# A nanobody against a DUF433 protein, side chain by side chain

The starting design is a 113-residue nanobody that sits across a strand, a loop and neighboring helices of a DUF433 domain-containing protein from Xenococcus sp. PCC 7305. Every structure and binding outcome here is a computed prediction, and none is measured.

Target: MFSTIKLEDYFDFYSANDIRLKGHRVGIENILDYYLEGYTPEEINGNLPSLSLEEIHATITYYLHNRPQIDTYLADLTEDREQRYQEFYVNPPAIVRKLQAEMARRVTKKR

Starting nanobody: QVQLVESGGGLVQPGRSLRLSCAASGYIDNIYFEAWYRQAPGKQRELVASIIFDNIKLYADSVKGRFTISRDNGKNTVYLQMNSLKPEDTAVYYCNVGNKRYWGQGTQVTVSS

Modelled complex:
């Protein structure tokens, strides 16, 4: 009797914007960004040495099987990342505001 | 252009069941996320259940084993089966399709004796 493995078993699905390889902190977008720039699985493995070739191939296969949906997922990730970046600049955390204020005081005191 | 219509809410006694439905009025392409959210008075909206990539189902810890999300074969309607309802399940329930892109108007669920 052959065991069966479903392709989605290679991943942890945390949210609409967070899909990672199981057992890793590596999001599928990290692999797929290389793939979409023309990198081979072996070249991706060279840049992400903690991953196996099996995990890299599984991610590419999952992408190719679900291309329209994963293209939308990747676009949503890019949009979400840009929105959080803009929010950080407009309303930075209190610790960042304190550091920015401290650096500004140091600059004005050197004159 | 696409409208989502929730139905199936109401007033029920603790321990009873309700089934919520969310019907889409038009075609939505490339959907990978469908979900039910709820918002109780004075609280933030919270994710209750979701379907990711057609077959991965996620649930909030507070509803696991009691609630089930599903979709019909035509993929036009998303359901939330709510069993063993508790007073703390009282909220307005919202359907979301397309990772926050389309929202329904909400349906009230009230669990009270």
């Amino acid at each position: 009797m052959f065991s069966t493995i479903k392709l989605e078993d290679y991943f942890d699905f945390y949210s609409a914007n967070d899909i990672r390889l199981k057992g890793h902190r590596v999001g599928i977008e990290n692999i797929l960004d290389y793939y979409l720039e023309g990198y081979t699985p072996e070249e991706i493995n060279g840049n992400l040495p903690s991953l196996s070739l099996e995990e890299i191939h599984a991610t590419i296969t999952y992408y190719l099987h679900n291309r329209p949906q994963i293209d939308t997922y990747l676009a949503d990730l890019t949009e979400d990342r840009e929105q959080r970046y803009q929010e950080f600049y407009v309303n930075p955390p209190a610790i960042v505001r304190k550091l920015q204020a401290e650096m500004a005081r140091r600059v004005t005191k050197k004159r | 252009q696409v409208q989502l219509v929730e139905s199936g809410g109401g007033l029920v006694q603790p321990g009873r069941s309700l089934r919520l439905s969310c019907a889409a009025s038009g075609y939505i392409d490339n959907i990978y996320f469908e979900a039910w959210y709820r918002q109780a008075p004075g609280k933030q909206r919270e994710l209750v259940a979701s379907i990711i990539f057609d077959n991965i189902k996620l649930y909030a810890d507070s509803v696991k084993g009691r609630f089930t999300i599903s979709r019909d074969n035509g993929k036009n309607t998303v359901y939330l089966q709510m069993n063993s309802l508790k007073p703390e399940d009282t909220a307005v329930y919202y359907c979301n399709v397309g990772n926050k892109r389309y929202w329904g108007q909400g349906t009230q669920v009230t669990v009270s004796s």

Numbering runs sequentially along each chain, following no antibody scheme. In CDR1, binder Tyr32 spans the target's Ala16 loop and the helix carrying Gln69 and Asp76. CDR2 lays hydrophobic side chains against target Phe13, Ile19 and Ile70, while CDR3 makes polar contacts with target Asn17 and Asp76. Each step edits the reference, the best design so far, and is compared with it.

## Along the target's Asp76 helix and Ala16 loop

Problem 1. Binder Asn30 rests on target Pro68, and binder Ile52 on target Phe13 and Ser15. Does the variant with N30F and I52V hold on more tightly?

Solution. Seemingly not; its predicted grip loosens sharply, and no reliable pose emerges. Phenylalanine may crowd the helix, or valine may fall short of the strand, but the two effects cannot be separated.

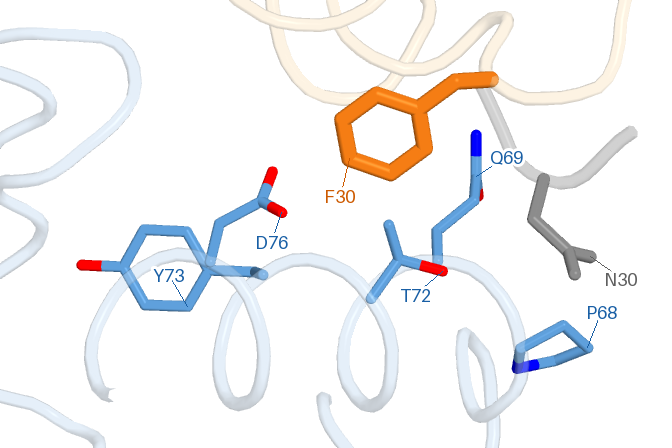
N30F is overlaid on the earlier pose near target Pro68 and Thr72, with the old side chain gray, the new one orange and target residues blue. In every panel, a dashed line is a polar contact in that particular model; the text counts only contacts that most of the models share.

Problem 2. Binder Tyr32 lies against target Ala16, Gln69, Thr72, Tyr73 and Asp76, hydrogen bonding to Asp76 and the Ala16 backbone. Does Y32R retain, exceed or fall short of the reference's binding?

Solution. It is predicted to fall far short, with no convincing placement. Arginine could in principle pair with Asp76, but it probably cannot replace the ring's broad packing.

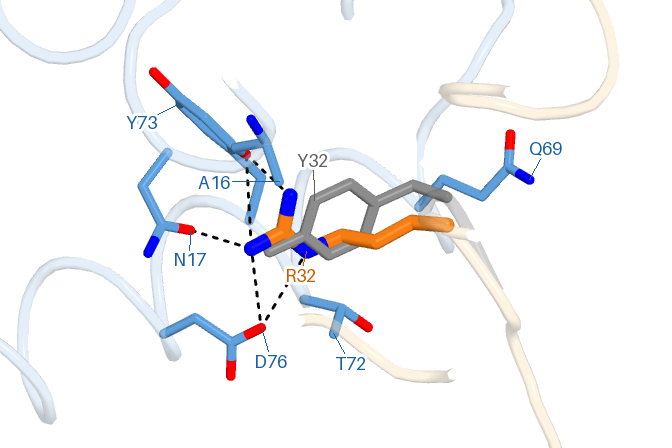
Y32R is shown with target Ala16, Tyr73 and Asp76.

Problem 3. Binder Arg101 forms a salt bridge with target Asp76. How does R101N change affinity?

Solution. It probably lowers it greatly, and the modelled complex becomes uncertain. Asparagine is shorter and neutral, so losing the charge pair is the likely cost.

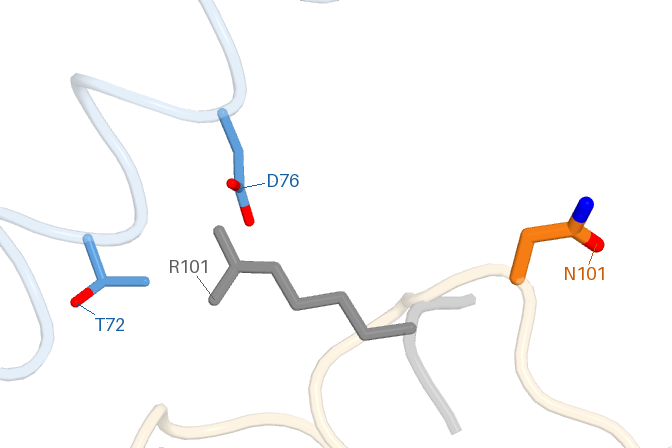
R101N is overlaid on the earlier pose beside target Thr72 and Asp76.

Problem 4. Binder Phe33 leans on target Ala16. Does the F33P variant hold the target more tightly?

Solution. Apparently not; its computed hold is far weaker, with no dependable pose. Proline removes both the aromatic ring and a backbone hydrogen bond donor, and may distort the chain beside binder Tyr32.

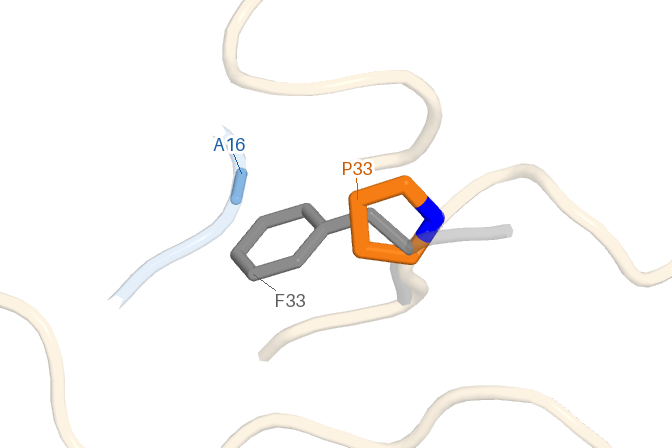
F33P is overlaid on the earlier pose beside target Ala16.

Problem 5. Binder Asn30 contacts target Pro68. Does N30S retain, exceed or fall short of the reference's binding?

Solution. It exceeds it in the prediction and becomes the reference. Ser30 keeps the Pro68 contact and hydrogen bonds to target Thr72 through both backbone and side chain. Its small size plausibly lets the loop approach the helix.

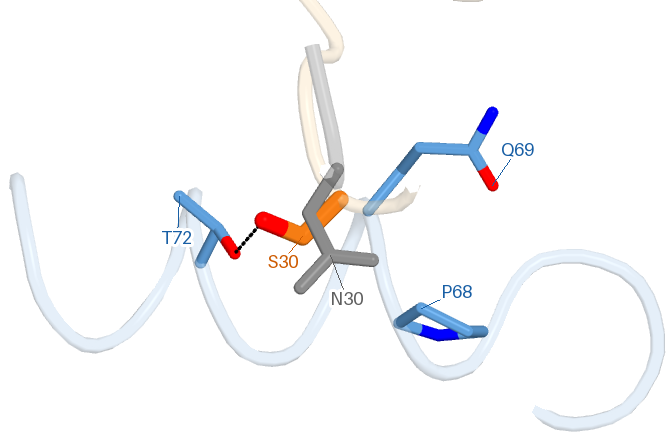
N30S is shown with target Pro68, Gln69 and Thr72.

## The binder's loops around the middle of the site

Problem 6. Binder Phe53 now touches target Phe13, Ile19, Gln69 and Ile70. Binder Asn99 rests on target Ala16 and hydrogen bonds to Asn17 and Asp76. How do F53Y and N99D together change affinity?

Solution. Predicted affinity drops steeply, leaving no trustworthy pose. Aspartate may repel target Asp76, or tyrosine may bury a hydroxyl among nonpolar groups; either could be responsible.

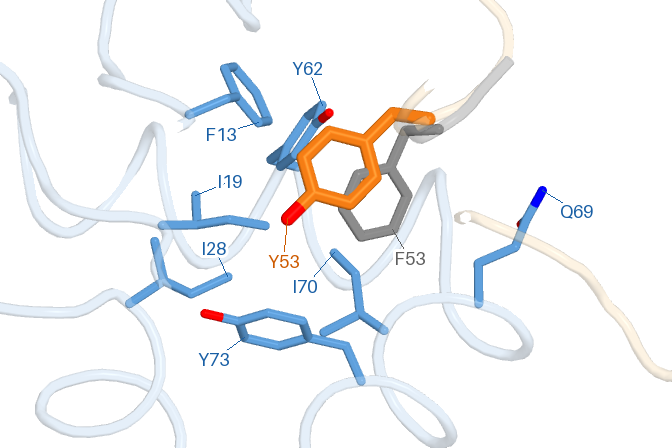
F53Y is overlaid on the earlier pose among target Phe13, Ile19 and Ile70.

Problem 7. Binder Tyr32 and Asn99 each link the target's Ala16 loop to its Asp76. Does the variant with Y32Q and N99H hold on more tightly?

Solution. Seemingly not; its modelled grip is much looser and its position unresolved. Glutamine lacks the ring's surface, and histidine alters the hydrogen bond geometry, though neither edit is tested alone.

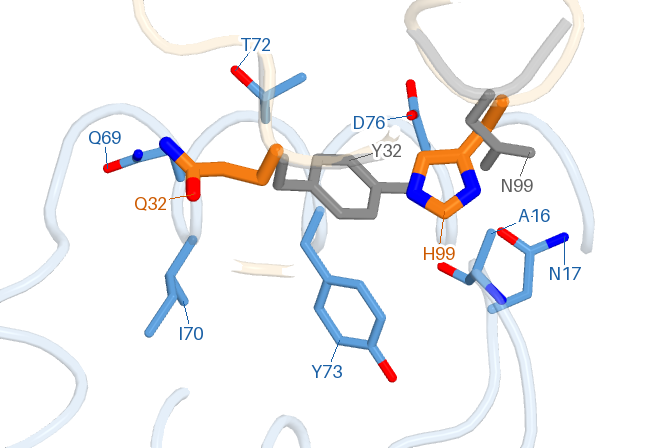
Y32Q and N99H are overlaid on the earlier pose near target Ala16, Asn17 and Asp76.

Problem 8. Binder Ile52 sits on target Ser15, while binder Lys57 has no lasting target contact. Does I52L with K57N retain, exceed or fall short of the reference's binding?

Solution. It is predicted to exceed it, and both edits join N30S in the reference. Leu52 only grazes target Phe13, Ser15 and Ala16, and Asn57 finds no steady partner. Binder Phe53 loses its contact with target Phe13, and binder Asn99 its bond to target Asp76. These contacts do not explain the gain, and neither edit can take sole credit.

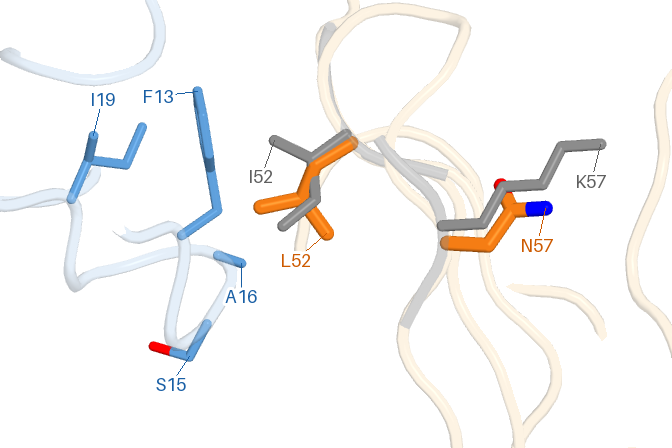
I52L and K57N are shown with target Phe13, Ser15 and Ala16.

Problem 9. Binder Gly98 just brushes target Asp76. How does G98N change affinity?

Solution. The prediction lowers it, so glycine stays. Asn98 makes only glancing contact with target Thr72 and Asp76, while binder Tyr32 loses both its packing and its hydrogen bond at target Ala16. The added side chain may nudge the tyrosine out of place.

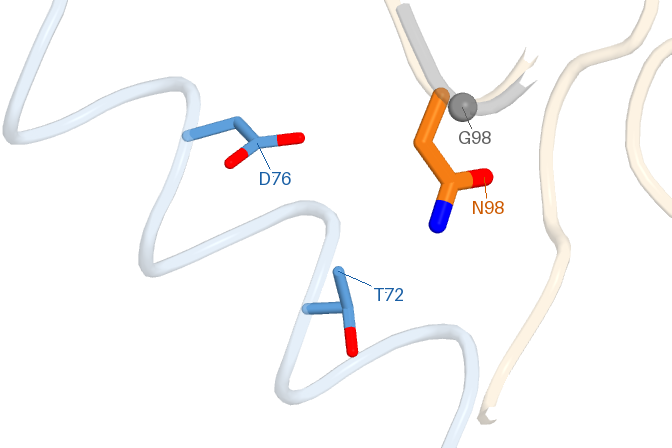
G98N is shown with target Thr72 and Asp76.

## CDR2 and the target's Phe13 strand

Problem 10. Binder Asp29 has no stable target contact, and binder Ile56 lies against target Glu8 and Phe13. Does the variant with D29M and I56A hold on more tightly?

Solution. Apparently not; its predicted hold weakens greatly, and no clear pose remains. Alanine would cover less of Phe13, although the methionine may also contribute.

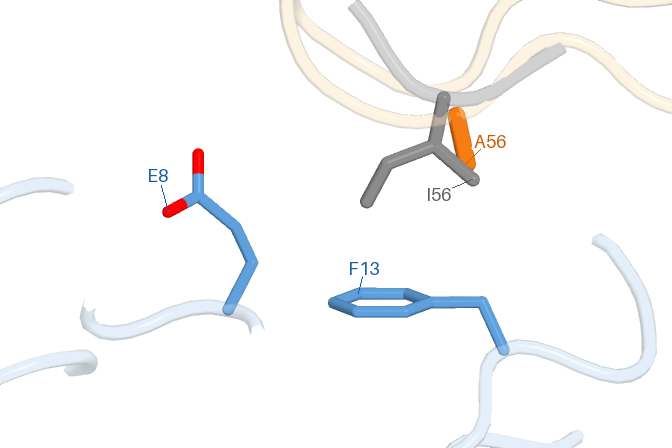
I56A is overlaid on the earlier pose beside target Glu8 and Phe13.

Problem 11. This step edits only binder Ile56, the neighbor of target Glu8 and Phe13. Does I56K retain, exceed or fall short of the reference's binding?

Solution. Its computed binding falls far short. The nanobody shifts, and Lys56 makes no persistent target contact. Nonpolar packing against Phe13 seems more valuable here than a possible charge pair with Glu8.

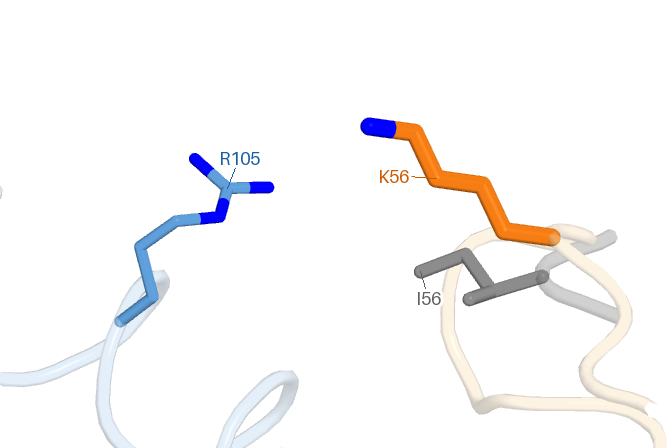
I56K is shown with target Arg105, with the old binder laid onto the new pose.

Problem 12. Binder Leu58 skims target Phe13, Tyr14 and Ser15. How does L58I change affinity?

Solution. It leaves predicted affinity about unchanged, and the reference keeps leucine. Ile58 touches the same residues just as lightly, suggesting that side chain branching matters little at this edge.

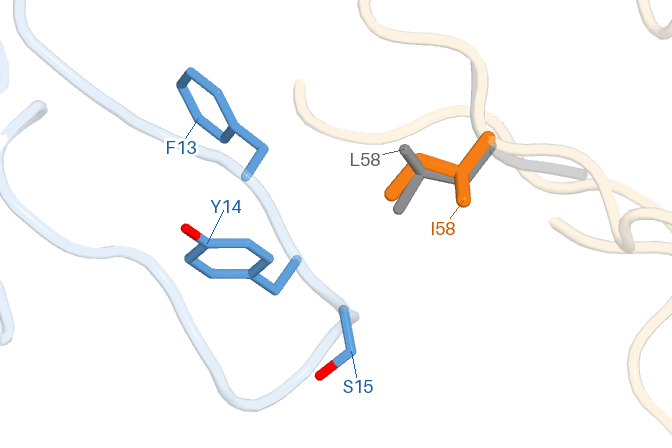
L58I is shown with target Phe13, Tyr14 and Ser15.

## CDR1 and CDR2 around target Gln69 and Ala16

Problem 13. Binder Phe53 nestles against target Ile19, Gln69 and Ile70. Does the F53T variant hold on more tightly?

Solution. Seemingly not; its modelled grip loosens drastically, with no credible placement. Threonine, short and partly polar, probably leaves this largely hydrophobic patch unfilled.

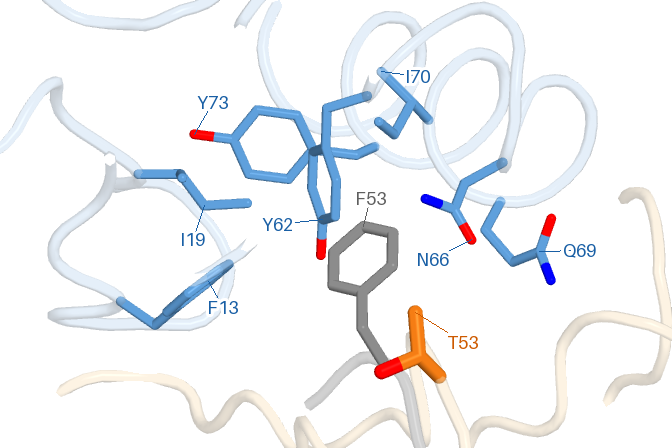
F53T is shown with target Ile19, Gln69 and Ile70.

Problem 14. Binder Phe53 still meets target Ile19, Gln69 and Ile70. Does F53I retain, exceed or fall short of the reference's binding?

Solution. It falls far short in the prediction, again without a reliable pose. Hydrophobicity alone appears insufficient. Like threonine, isoleucine branches next to the backbone and may lack the necessary reach.

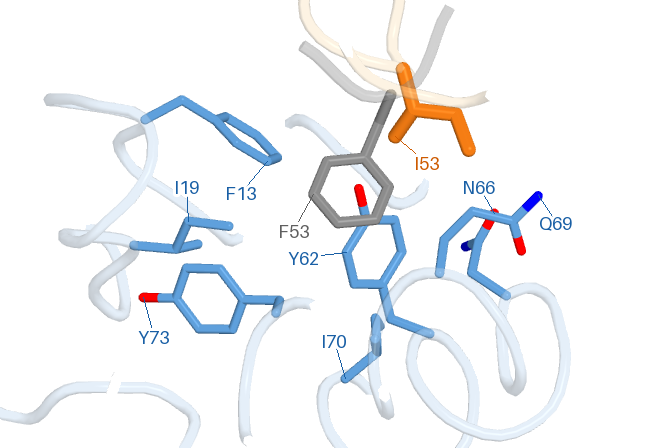
F53I is overlaid on the earlier pose among target Ile19, Gln69 and Ile70.

Problem 15. Binder Tyr32 lies along the target's helix and bonds to its Ala16 and Asp76. How does Y32T change affinity?

Solution. Expected affinity falls sharply, and the pose becomes uncertain. Threonine keeps a hydroxyl but probably cannot span loop and helix. As with arginine, the missing ring is a likely cause.

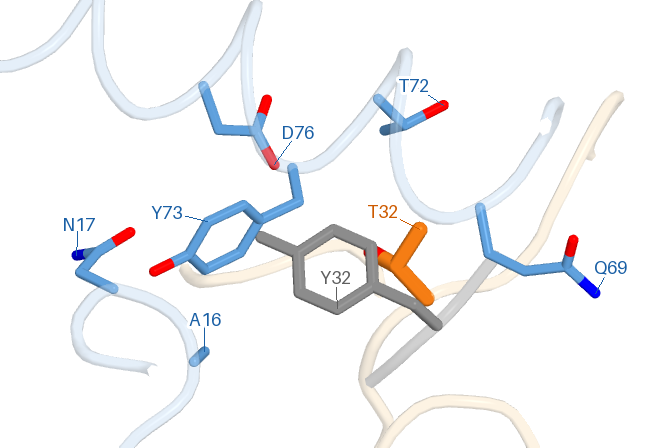
Y32T is shown with target Ala16, Tyr73 and Asp76.

Problem 16. Return to binder Phe53, against target Ile19, Gln69 and Ile70. Does the F53M variant hold on more tightly?

Solution. Seemingly yes; its predicted grip tightens, and it becomes the reference. Met53 keeps target Gln69 and Ile70 and trades Ile19 for Tyr62 and Asn66. Binder Asp54 and the backbone of binder Ile31 gain hydrogen bonds to target Gln69, and binder Leu52 settles onto target Ser15. A long, flexible, unbranched side chain plausibly reaches where threonine and isoleucine cannot, while letting the loops sit closer than a rigid ring does.

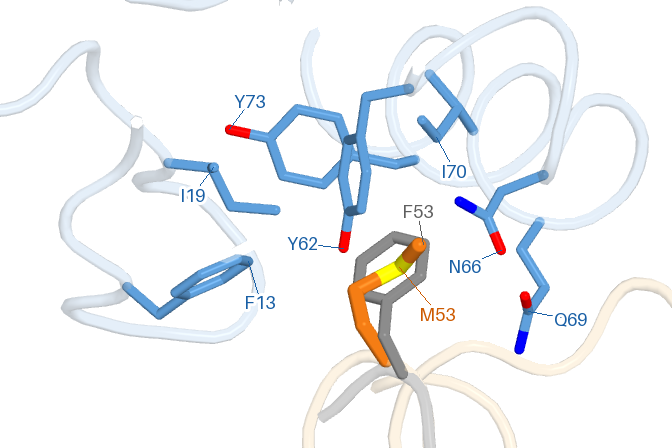
F53M is shown with target Tyr62, Asn66, Gln69 and Ile70.

Problem 17. Binder Phe33 covers target Ala16. Does F33S retain, exceed or fall short of the reference's binding?

Solution. It is predicted to fall short, so phenylalanine stays. Ser33 scarcely reaches Ala16. Binder Leu52 gains packing on target Ala16, and binder Leu58 on target Phe13, but these apparently do not make up for the ring.

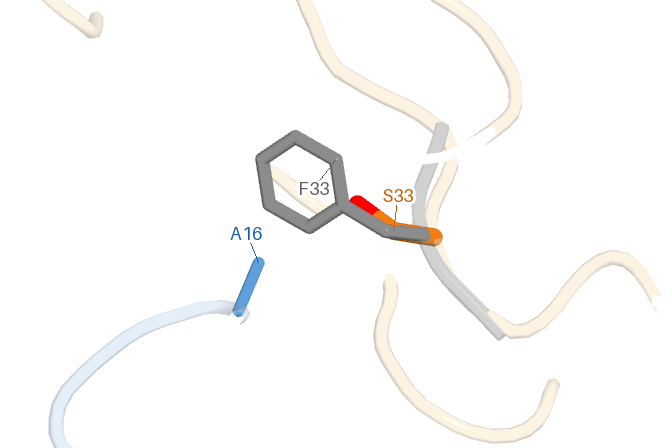
F33S is shown with target Ala16.

## The whole interface

The best design overall comes from step 16 and carries N30S, I52L, F53M and K57N. Its predicted binding is far better than the starting design's, and its interface is modelled with confidence.

Final nanobody: QVQLVESGGGLVQPGRSLRLSCAASGYIDSIYFEAWYRQAPGKQRELVASILMDNINLYADSVKGRFTISRDNGKNTVYLQMNSLKPEDTAVYYCNVGNKRYWGQGTQVTVSS

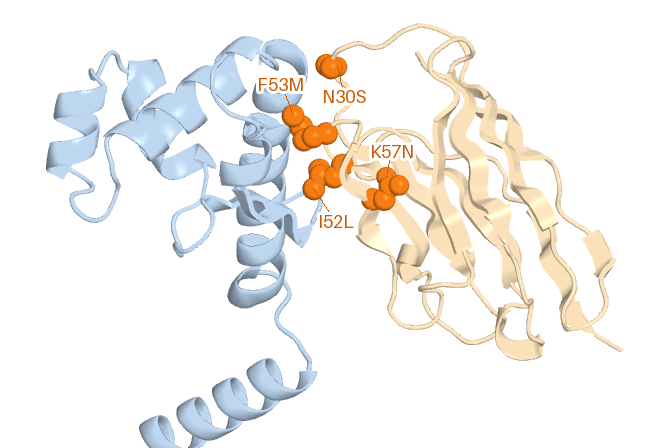
The final complex shows the target in pale blue and the binder in pale orange, with side chains that differ from the start as orange spheres.

What does this target want from a binder? Between its Ala16 loop and Asp76 helix, the predictions favor binder Tyr32, which supplies both a broad ring and hydrogen bonds, with aromatic Phe33 beside it. In CDR3 they favor positively charged Arg101 against target Asp76 and a small Gly98. Binder Asn99 bonds to target Asn17, though its own importance is never isolated.

At binder position 53, the predictions favor a long, flexible, nonpolar side chain reaching target Tyr62 and Ile70, and at position 56 a hydrophobic one against target Phe13. Small Ser30 suits target Pro68, although its bonds to target Thr72 do not persist in the final model. Binder Ile31 and Asp54 add hydrogen bonds to target Gln69, as binder Asn55 does to target Glu8. Binder Leu52 and Asn57 are supported only as a pair, and position 58 accepts leucine or isoleucine.

On the binder, the predictions argue against removing the rings at 32 and 33, placing short branched residues at 53, putting lysine at 56, adding bulk at 98, or giving up the salt bridge at 101.